# Substitutions in a minibinder against a CoA-binding protein

The target is a CoA-binding protein from Actinomycetota.

Target sequence: MLKERAAVIAVVGATDHLEKYGAIIYRDLKGRGHRVLAVNPNTETVDDDPAYPSLRDLPEKPDIVDFVVPADIGLGVAKTAVASGLNNIWLQPGAESRELISFLEQSGLDYDYDSCIMVQARHARASR

Starting binder sequence: NPLLHRLSERQLRQLRMYIEFSEDVIEELIENGVSEEIIEEVIRIAEKYVNAYIETGDLGDVYQGMYEMSQIADEAIERANQ

Here is the predicted structure of the unmutated complex.
Amino acid sequence: MLKERAAVIAVVGATDHLEKYGAIIYRDLKGRGHRVLAVNPNTETVDDDPAYPSLRDLPEKPDIVDFVVPADIGLGVAKTAVASGLNNIWLQPGAESRELISFLEQSGLDYDYDSCIMVQARHARASR
Amino acid sequence: NPLLHRLSERQLRQLRMYIEFSEDVIEELIENGVSEEIIEEVIRIAEKYVNAYIETGDLGDVYQGMYEMSQIADEAIERANQ
Repeated sequence: MLKERAAVIAVVGATDHLEKYGAIIYRDLKGRGHRVLAVNPNTETVDDDPAYPSLRDLPEKPDIVDFVVPADIGLGVAKTAVASGLNNIWLQPGAESRELISFLEQSGLDYDYDSCIMVQARHARASR
Repeated sequence: NPLLHRLSERQLRQLRMYIEFSEDVIEELIENGVSEEIIEEVIRIAEKYVNAYIETGDLGDVYQGMYEMSQIADEAIERANQ
């Protein structure tokens, strides 16, 4: 999944507040050459790219949806992902909860958690 | 470090993830022939944020450390491959 440099990744919680995890992750993935899509209802741009208020508004279907928001917000986003036919949910450390994971399980979505997407992106390039 | 015993099981997994990330970055720098000075800087950053995370348990220290190491490594590797 992350082994492809052209993977399309939606970052839910991407922001220009540089102290926040969504800013760090968005810029890292973009700098590695991924197509990144910023999802944030509270801003029109992230790192000079368009930001979209919802997964429904994305200009193309992401290969991965990366959650960098509190789990209570993430639950609503996950419901939108199901309704939009999206799959491959990545929950960043700190974004997961029992309730959210239970919802993803019951919905039959592919998901991963307890690891940062930045780690897997770098491992995908390493010759080990 | 005396504070290590205060980390939760989840925090210990996140610390291990961070250490593995830092080792992978350093290995990649070595493979690309990056200067010892740059490798030493990355090691200092890794140690800085390990220590910060052990003291605080703040996941922000993990993210910041990974980001800073990535920025330095990506620039150095790009230059080495010119």

Nothing here was measured in an assay: the structures and all effects on binding are a model's predictions.

## 1. S70N

S70N, in the binder's helix 4, is predicted to be neutral. The serine only grazes target D28, R32, M118 and R122, whereas the longer asparagine hydrogen-bonds to D28 and R122. An amide suits such a spot, since it can donate to a carboxylate and accept from an arginine, but the new bonds bring no net gain. The starting design remains the parent sequence.

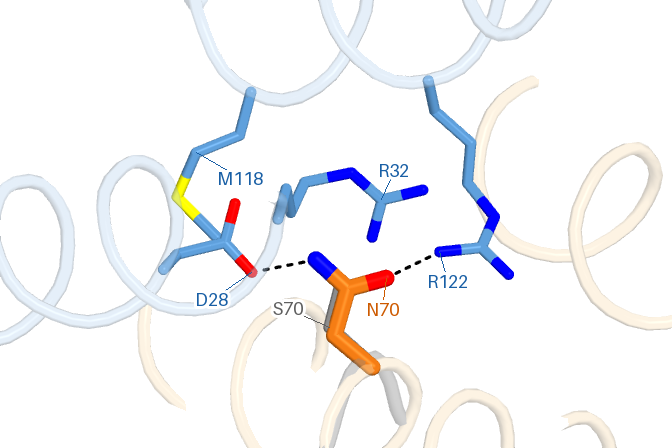
S70N near target D28, R32, M118 and R122, with the old side chain in gray, the new one in orange and the target's residues in blue. Dashes in these pictures mark polar contacts in a single prediction; the text follows the consensus of the predictions, so the two can differ.

## 2. D24N

The D24N mutant, in helix 2, is predicted to bind about as well as the parent sequence. The aspartate lies against target H123 and hydrogen-bonds to it, while the asparagine hardly reaches it. That bond and the negative charge both seem dispensable. D24 stays.

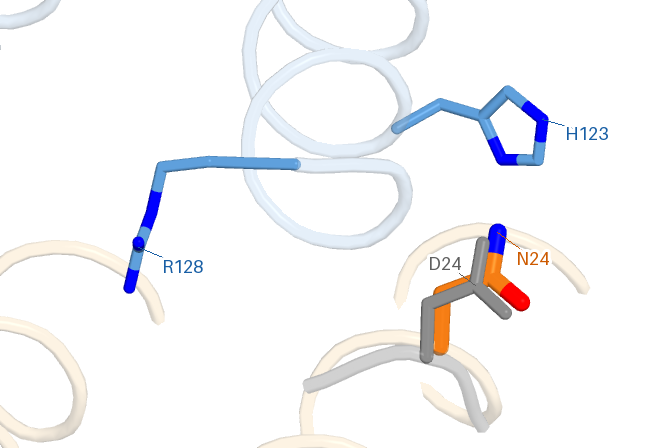
D24N with target H123 and R128.

## 3. M17E

M17E, also in helix 2, is predicted to be strongly beneficial. The methionine rests against target S115, C116 and V119. Glutamate keeps the packing with S115 and V119 and adds hydrogen bonds to S115 and the backbone of C116. This loop, just ahead of a target helix, probably offers donors that a carboxylate satisfies far better than methionine can.

The neighbors adjust too. Binder Q14 gains hydrogen bonds to the side chain and backbone of target D114, and binder Y63 now meets target I24. The hydrogen bonds from the backbone of binder G60 to target Y21, and from Y63 to the backbone of target P93, are lost. This mutant becomes the parent sequence.

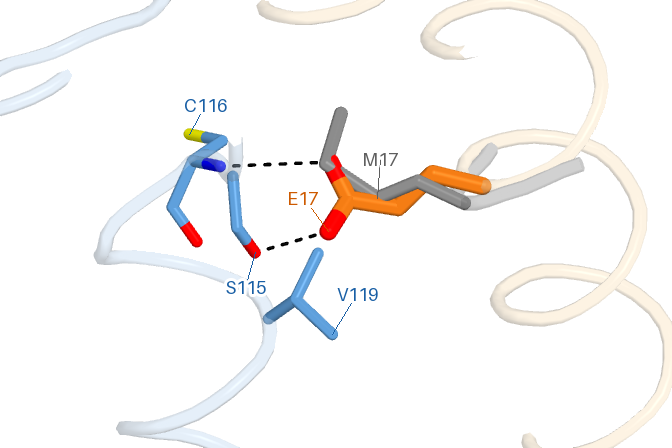
M17E with target S115, C116 and V119.

## 4. S70N with E17 in place

Made in the new parent sequence, S70N is predicted to be beneficial. Here the serine hydrogen-bonds to target R32. The asparagine instead leans against R32 and bonds to target D28 and R122, bridging separate helices, while binder M66 gains contact with target M118. Binder D24 loses its bond to target H123, and binder E28 and D74 let go of target R125.

The asparagine made the same bonds in the first mutant to no advantage, so its value seems to depend on the interface that E17 sets up. N70 is carried forward with E17.

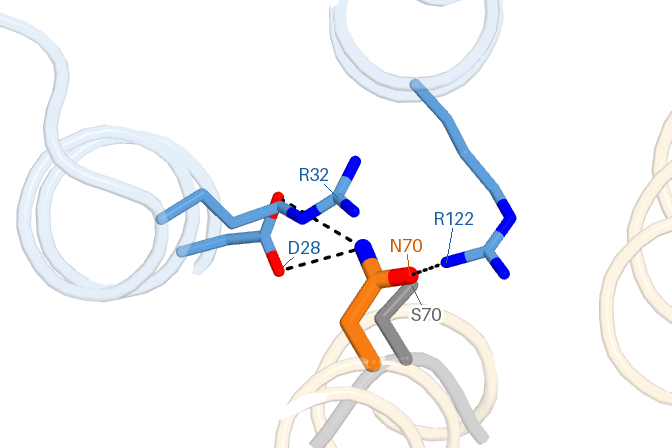
S70N in the E17 background, with target D28, R32 and R122.

## 5. F21W

For F21W, in helix 2, the prediction is strongly deleterious. Tryptophan lies against target V119 and R122, as phenylalanine does, and binder N70 gains a hydrogen bond to target R32. However, binder Q14 loses its contact with target P93 and its bond to the D114 backbone, and binder E17 no longer packs against target S115. The larger ring may shift helix 2 against the target loop. F21 is kept.

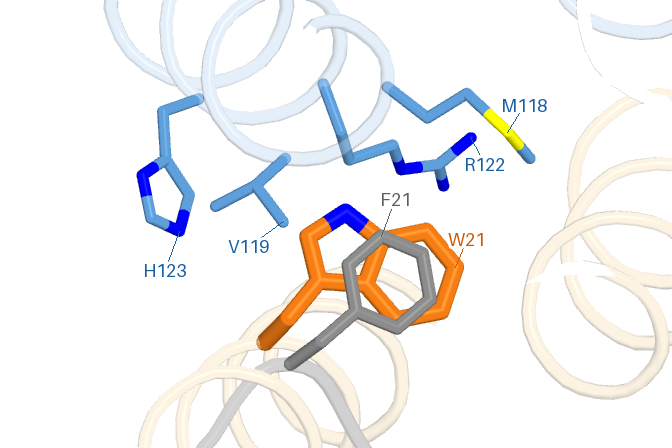
F21W with target M118, V119, R122 and H123.

## 6. Q64M

Q64M, in helix 4, is predicted to be neutral. Glutamine only brushes target I24, and methionine settles against it. A nonpolar side chain is a reasonable partner for isoleucine, but this contact is probably too peripheral to matter. The parent sequence is unchanged.

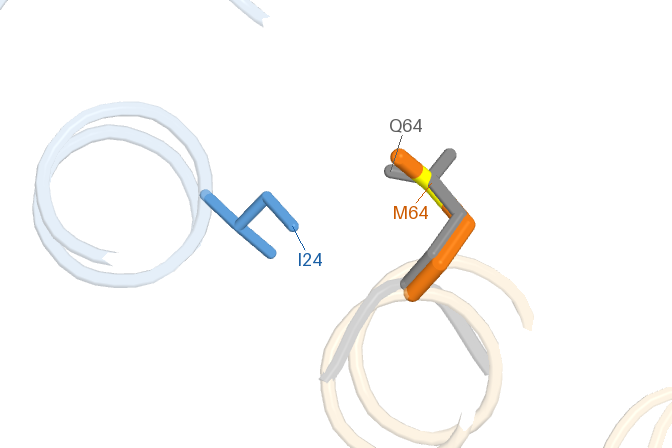
Q64M with target I24.

## 7. R13E

Reversing a charge in helix 2 with R13E is predicted to be strongly deleterious. The arginine forms a salt bridge with target D114, whereas glutamate finds no lasting partner and is probably repelled. Binder Q14 and E17 also lose their bonds to the backbone of target D114 and C116, respectively. Binder D24 regains target H123, but this does not compensate, and R13 stays.

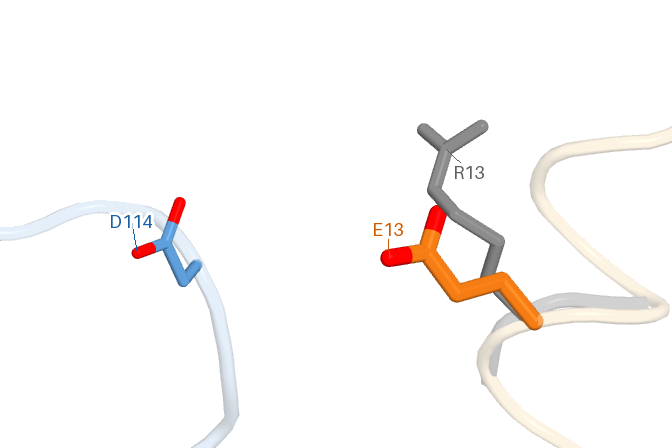
R13E with target D114.

## 8. G60I

The predicted effect of G60I, in helix 4, is neutral. Glycine makes only glancing contact with target Y21 and I24. Isoleucine fills the space against both and reaches target E19 and K20, and binder D24 again bonds to target H123. There is room for a side chain here, but the contacts do not explain why filling it gains nothing. The substitution is not kept.

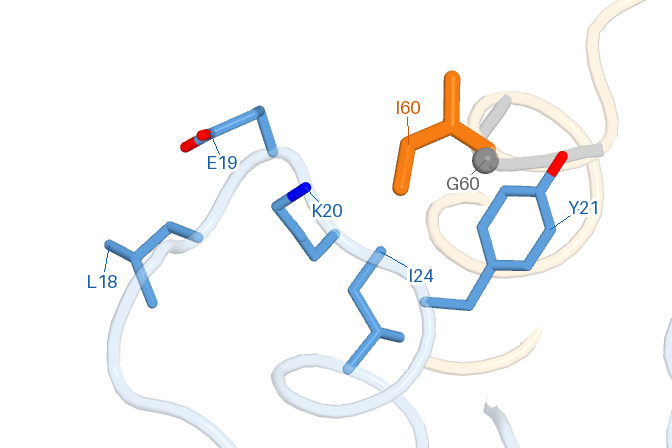
G60I with target L18, E19, K20, Y21 and I24.

## 9. Y67M

Y67M, in helix 4, is predicted to leave binding essentially unchanged. The tyrosine lies across target I24, R27 and D28, and methionine covers I24 and D28 but misses R27. A flexible nonpolar side chain apparently serves as well as the ring. The parent sequence keeps Y67.

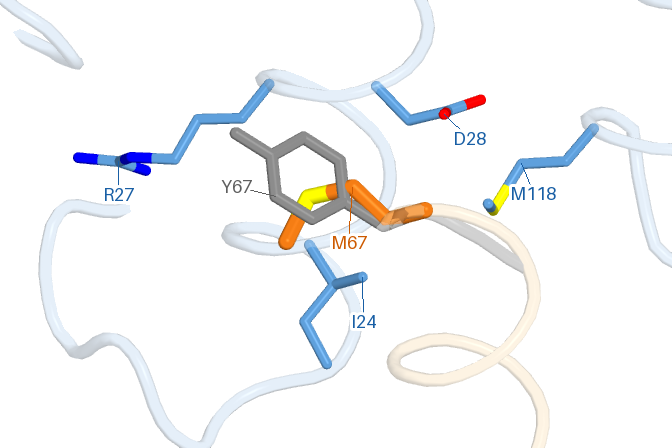
Y67M with target I24, R27, D28 and M118.

## 10. F21A

F21A is predicted to be strongly deleterious. Where phenylalanine sits firmly against target V119 and R122, alanine scarcely reaches them or H123. Binder E17 loses both V119 and its bond to the target C116 backbone, and binder M66 loses target M118.

New contacts from binder D24, E28 and Y63 to target H123, R125 and M118, respectively, do not make up for this. Removing the ring probably leaves a gap that unsettles its neighbors, and F21 is retained.

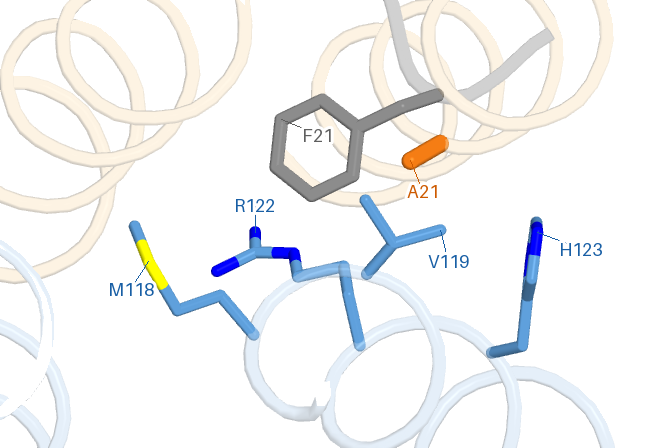
F21A with target M118, V119, R122 and H123.

## 11. Y63L

In helix 4, Y63L is predicted to be deleterious. The tyrosine fits among target Y21, I24, I25 and C116 and hydrogen-bonds to Q92. Leucine preserves the packing with Y21, I24 and I25, but misses C116 and has no hydroxyl to offer Q92. Binder Q14 also loses target P93 and the D114 backbone. The site seems to want the reach and polar tip of tyrosine as well as its nonpolar surface, so Y63 stays.

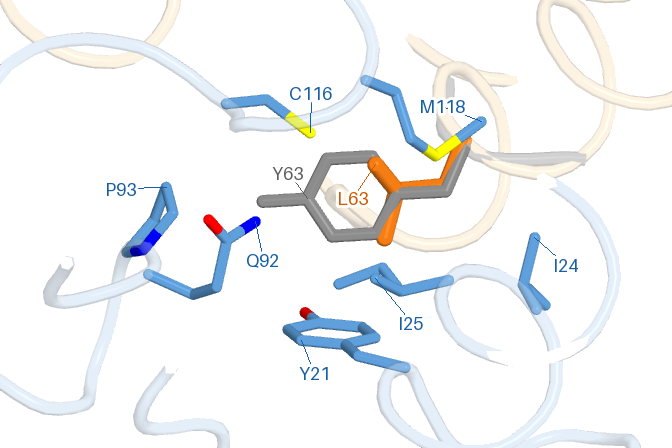
Y63L with target Y21, I24, I25, Q92, P93, C116 and M118.

## 12. E28I

A strongly deleterious effect is predicted for E28I, in helix 2. The glutamate's salt bridge with target R122 gives way to a nonpolar contact with target A126, and binder D24 recovers its bond to target H123. Neither seems to replace an acidic partner for R122 on this arginine-rich helix. E28 is kept.

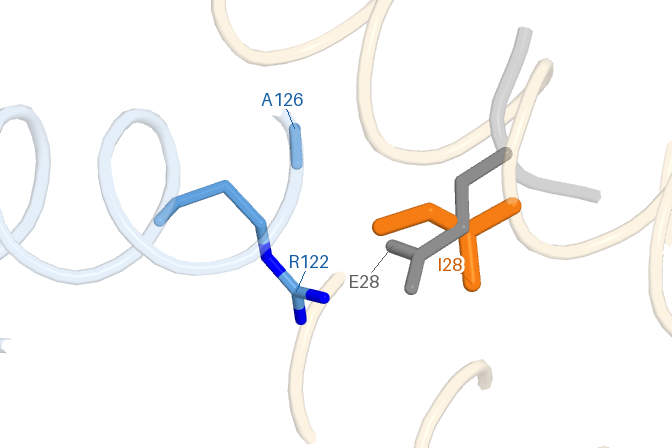
E28I with target R122 and A126.

## 13. F21I

The F21I mutant is predicted to bind far less well than the parent sequence. Isoleucine still meets target V119 and R122, but binder E17 loses its bond to the target C116 backbone, binder Y63 its bond to target Q92, and binder Y67 its contact with target I24. Since tryptophan, alanine and isoleucine all fare badly, the size and flat shape of phenylalanine probably matter more than hydrophobicity alone. F21 stays.

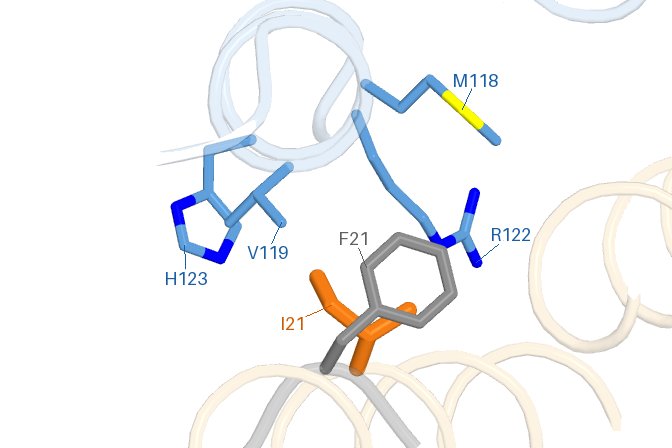
F21I with target M118, V119, R122 and H123.

## 14. Q14Y

Q14Y, in helix 2, is predicted to be strongly deleterious. The glutamine lies against target P93 and hydrogen-bonds to both the side chain and the backbone of target D114. The mutant cannot be placed on the target with confidence, so the tyrosine's contacts are unknown. A bulky ring may simply not fit where the slim amide does. The parent sequence retains Q14.

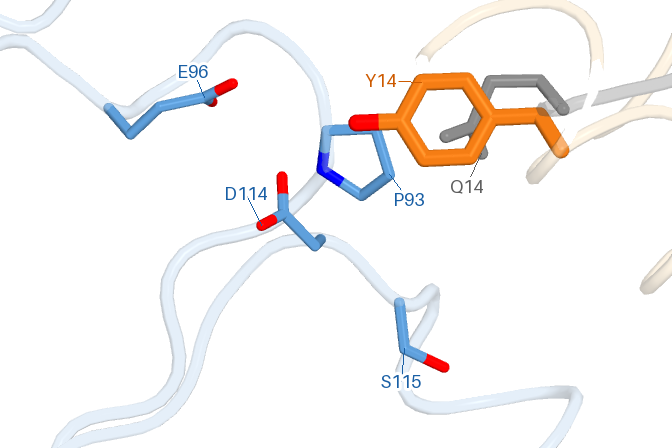
Q14Y with target P93, E96, D114 and S115.

## 15. E17V

With E17V the prediction is strongly deleterious. The short, nonpolar valine gives up the glutamate's hydrogen bonds to target S115 and the C116 backbone, and makes only slight contact with V119. Binder Y63 also loses its bond to target Q92. Like the original methionine, valine seems to leave the loop without a good acceptor. E17 is kept.

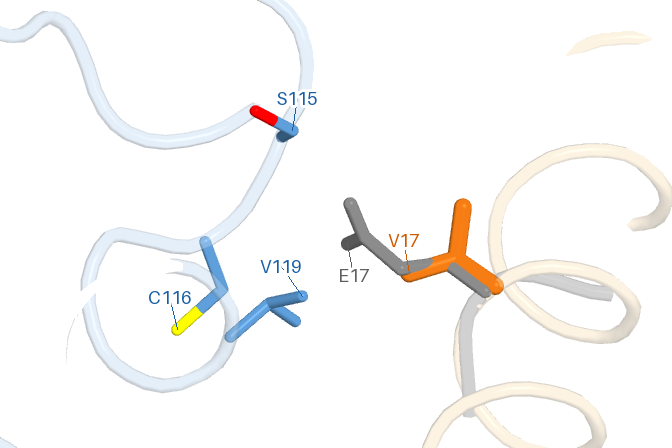
E17V with target S115, C116 and V119.

## 16. R13F

R13F is predicted to be strongly deleterious. Phenylalanine rests against target D114 but cannot form the arginine's salt bridge. A large penalty thus appears even with an uncharged replacement, which suggests that the positive charge itself is needed, beyond merely avoiding the repulsion of R13E. R13 stays.

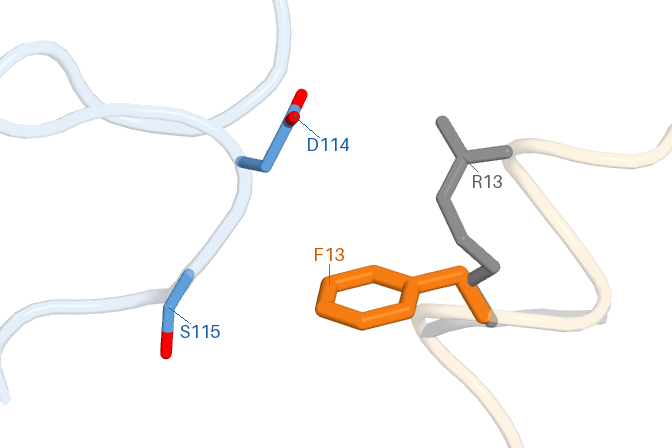
R13F with target D114 and S115.

## 17. E17Q

The conservative substitution E17Q is predicted to be deleterious, though less so than E17V. Glutamine still lies against target S115, but bonds to the backbone of D114 instead of to S115 and the C116 backbone. It loses target V119, and binder Y63 again loses target Q92. A polar group of the right length apparently does part of the job, while the carboxylate, with both oxygens able to accept, suits the loop better. The parent sequence keeps E17.

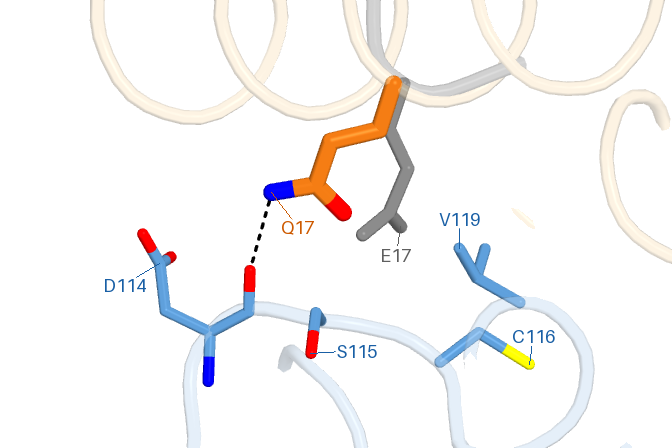
E17Q with target D114, S115, C116 and V119.

## 18. D24E

D24E is predicted to be neutral. In this parent sequence the aspartate only skims target R122 and H123, and the longer glutamate restores a hydrogen bond to H123. As with D24N, that bond seems to count for little, and the substitution is not carried forward.

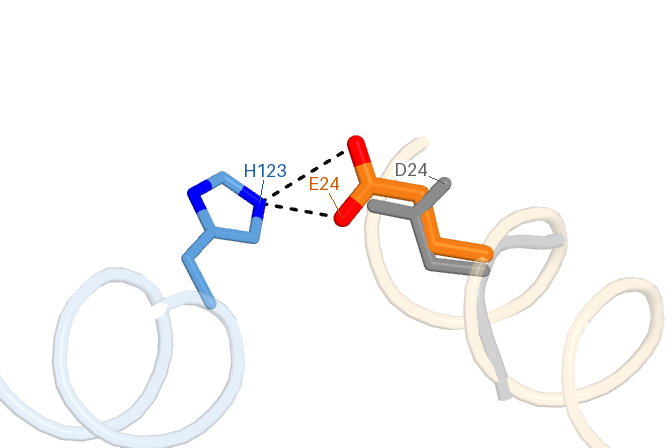
D24E with target H123.

## What the target wants from a binder

The best design carries M17E and S70N. It is predicted to bind far better than the starting design, with a confidently modelled interface.

Final binder sequence: NPLLHRLSERQLRQLREYIEFSEDVIEELIENGVSEEIIEEVIRIAEKYVNAYIETGDLGDVYQGMYEMNQIADEAIERANQ

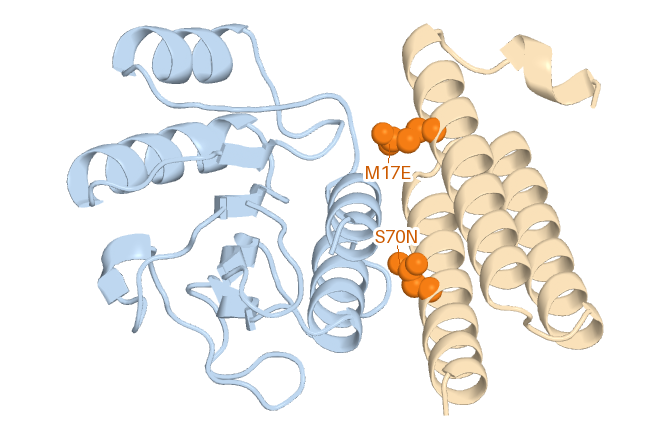
The final complex, with the target in pale blue, the binder in pale orange and the side chains that differ from the start as orange spheres.

On binder helix 2, the predictions favor a precise polar match to the target's D114 to C116 loop: a positive charge at 13, a slim amide at 14 and a carboxylate with glutamate's reach at 17. Farther along, they favor phenylalanine at 21, against target V119 and R122, and an acid at 28 to pair with R122.

On helix 4, they favor tyrosine at 63, combining nonpolar packing with a bond to target Q92. Once E17 is present, they also favor asparagine at 70, between target D28 and R122. Binder R10, V25, D58, L59, M66 and D74 contact the target too, but were never varied.

Binder positions 24, 60, 64 and 67 tolerate the substitutions tried, and extra contacts there bring no predicted gain. The predictions argue against replacing the charges at 13, 17 and 28, putting a bulky ring at 14, changing the size or shape of F21, or shortening Y63 to an aliphatic side chain.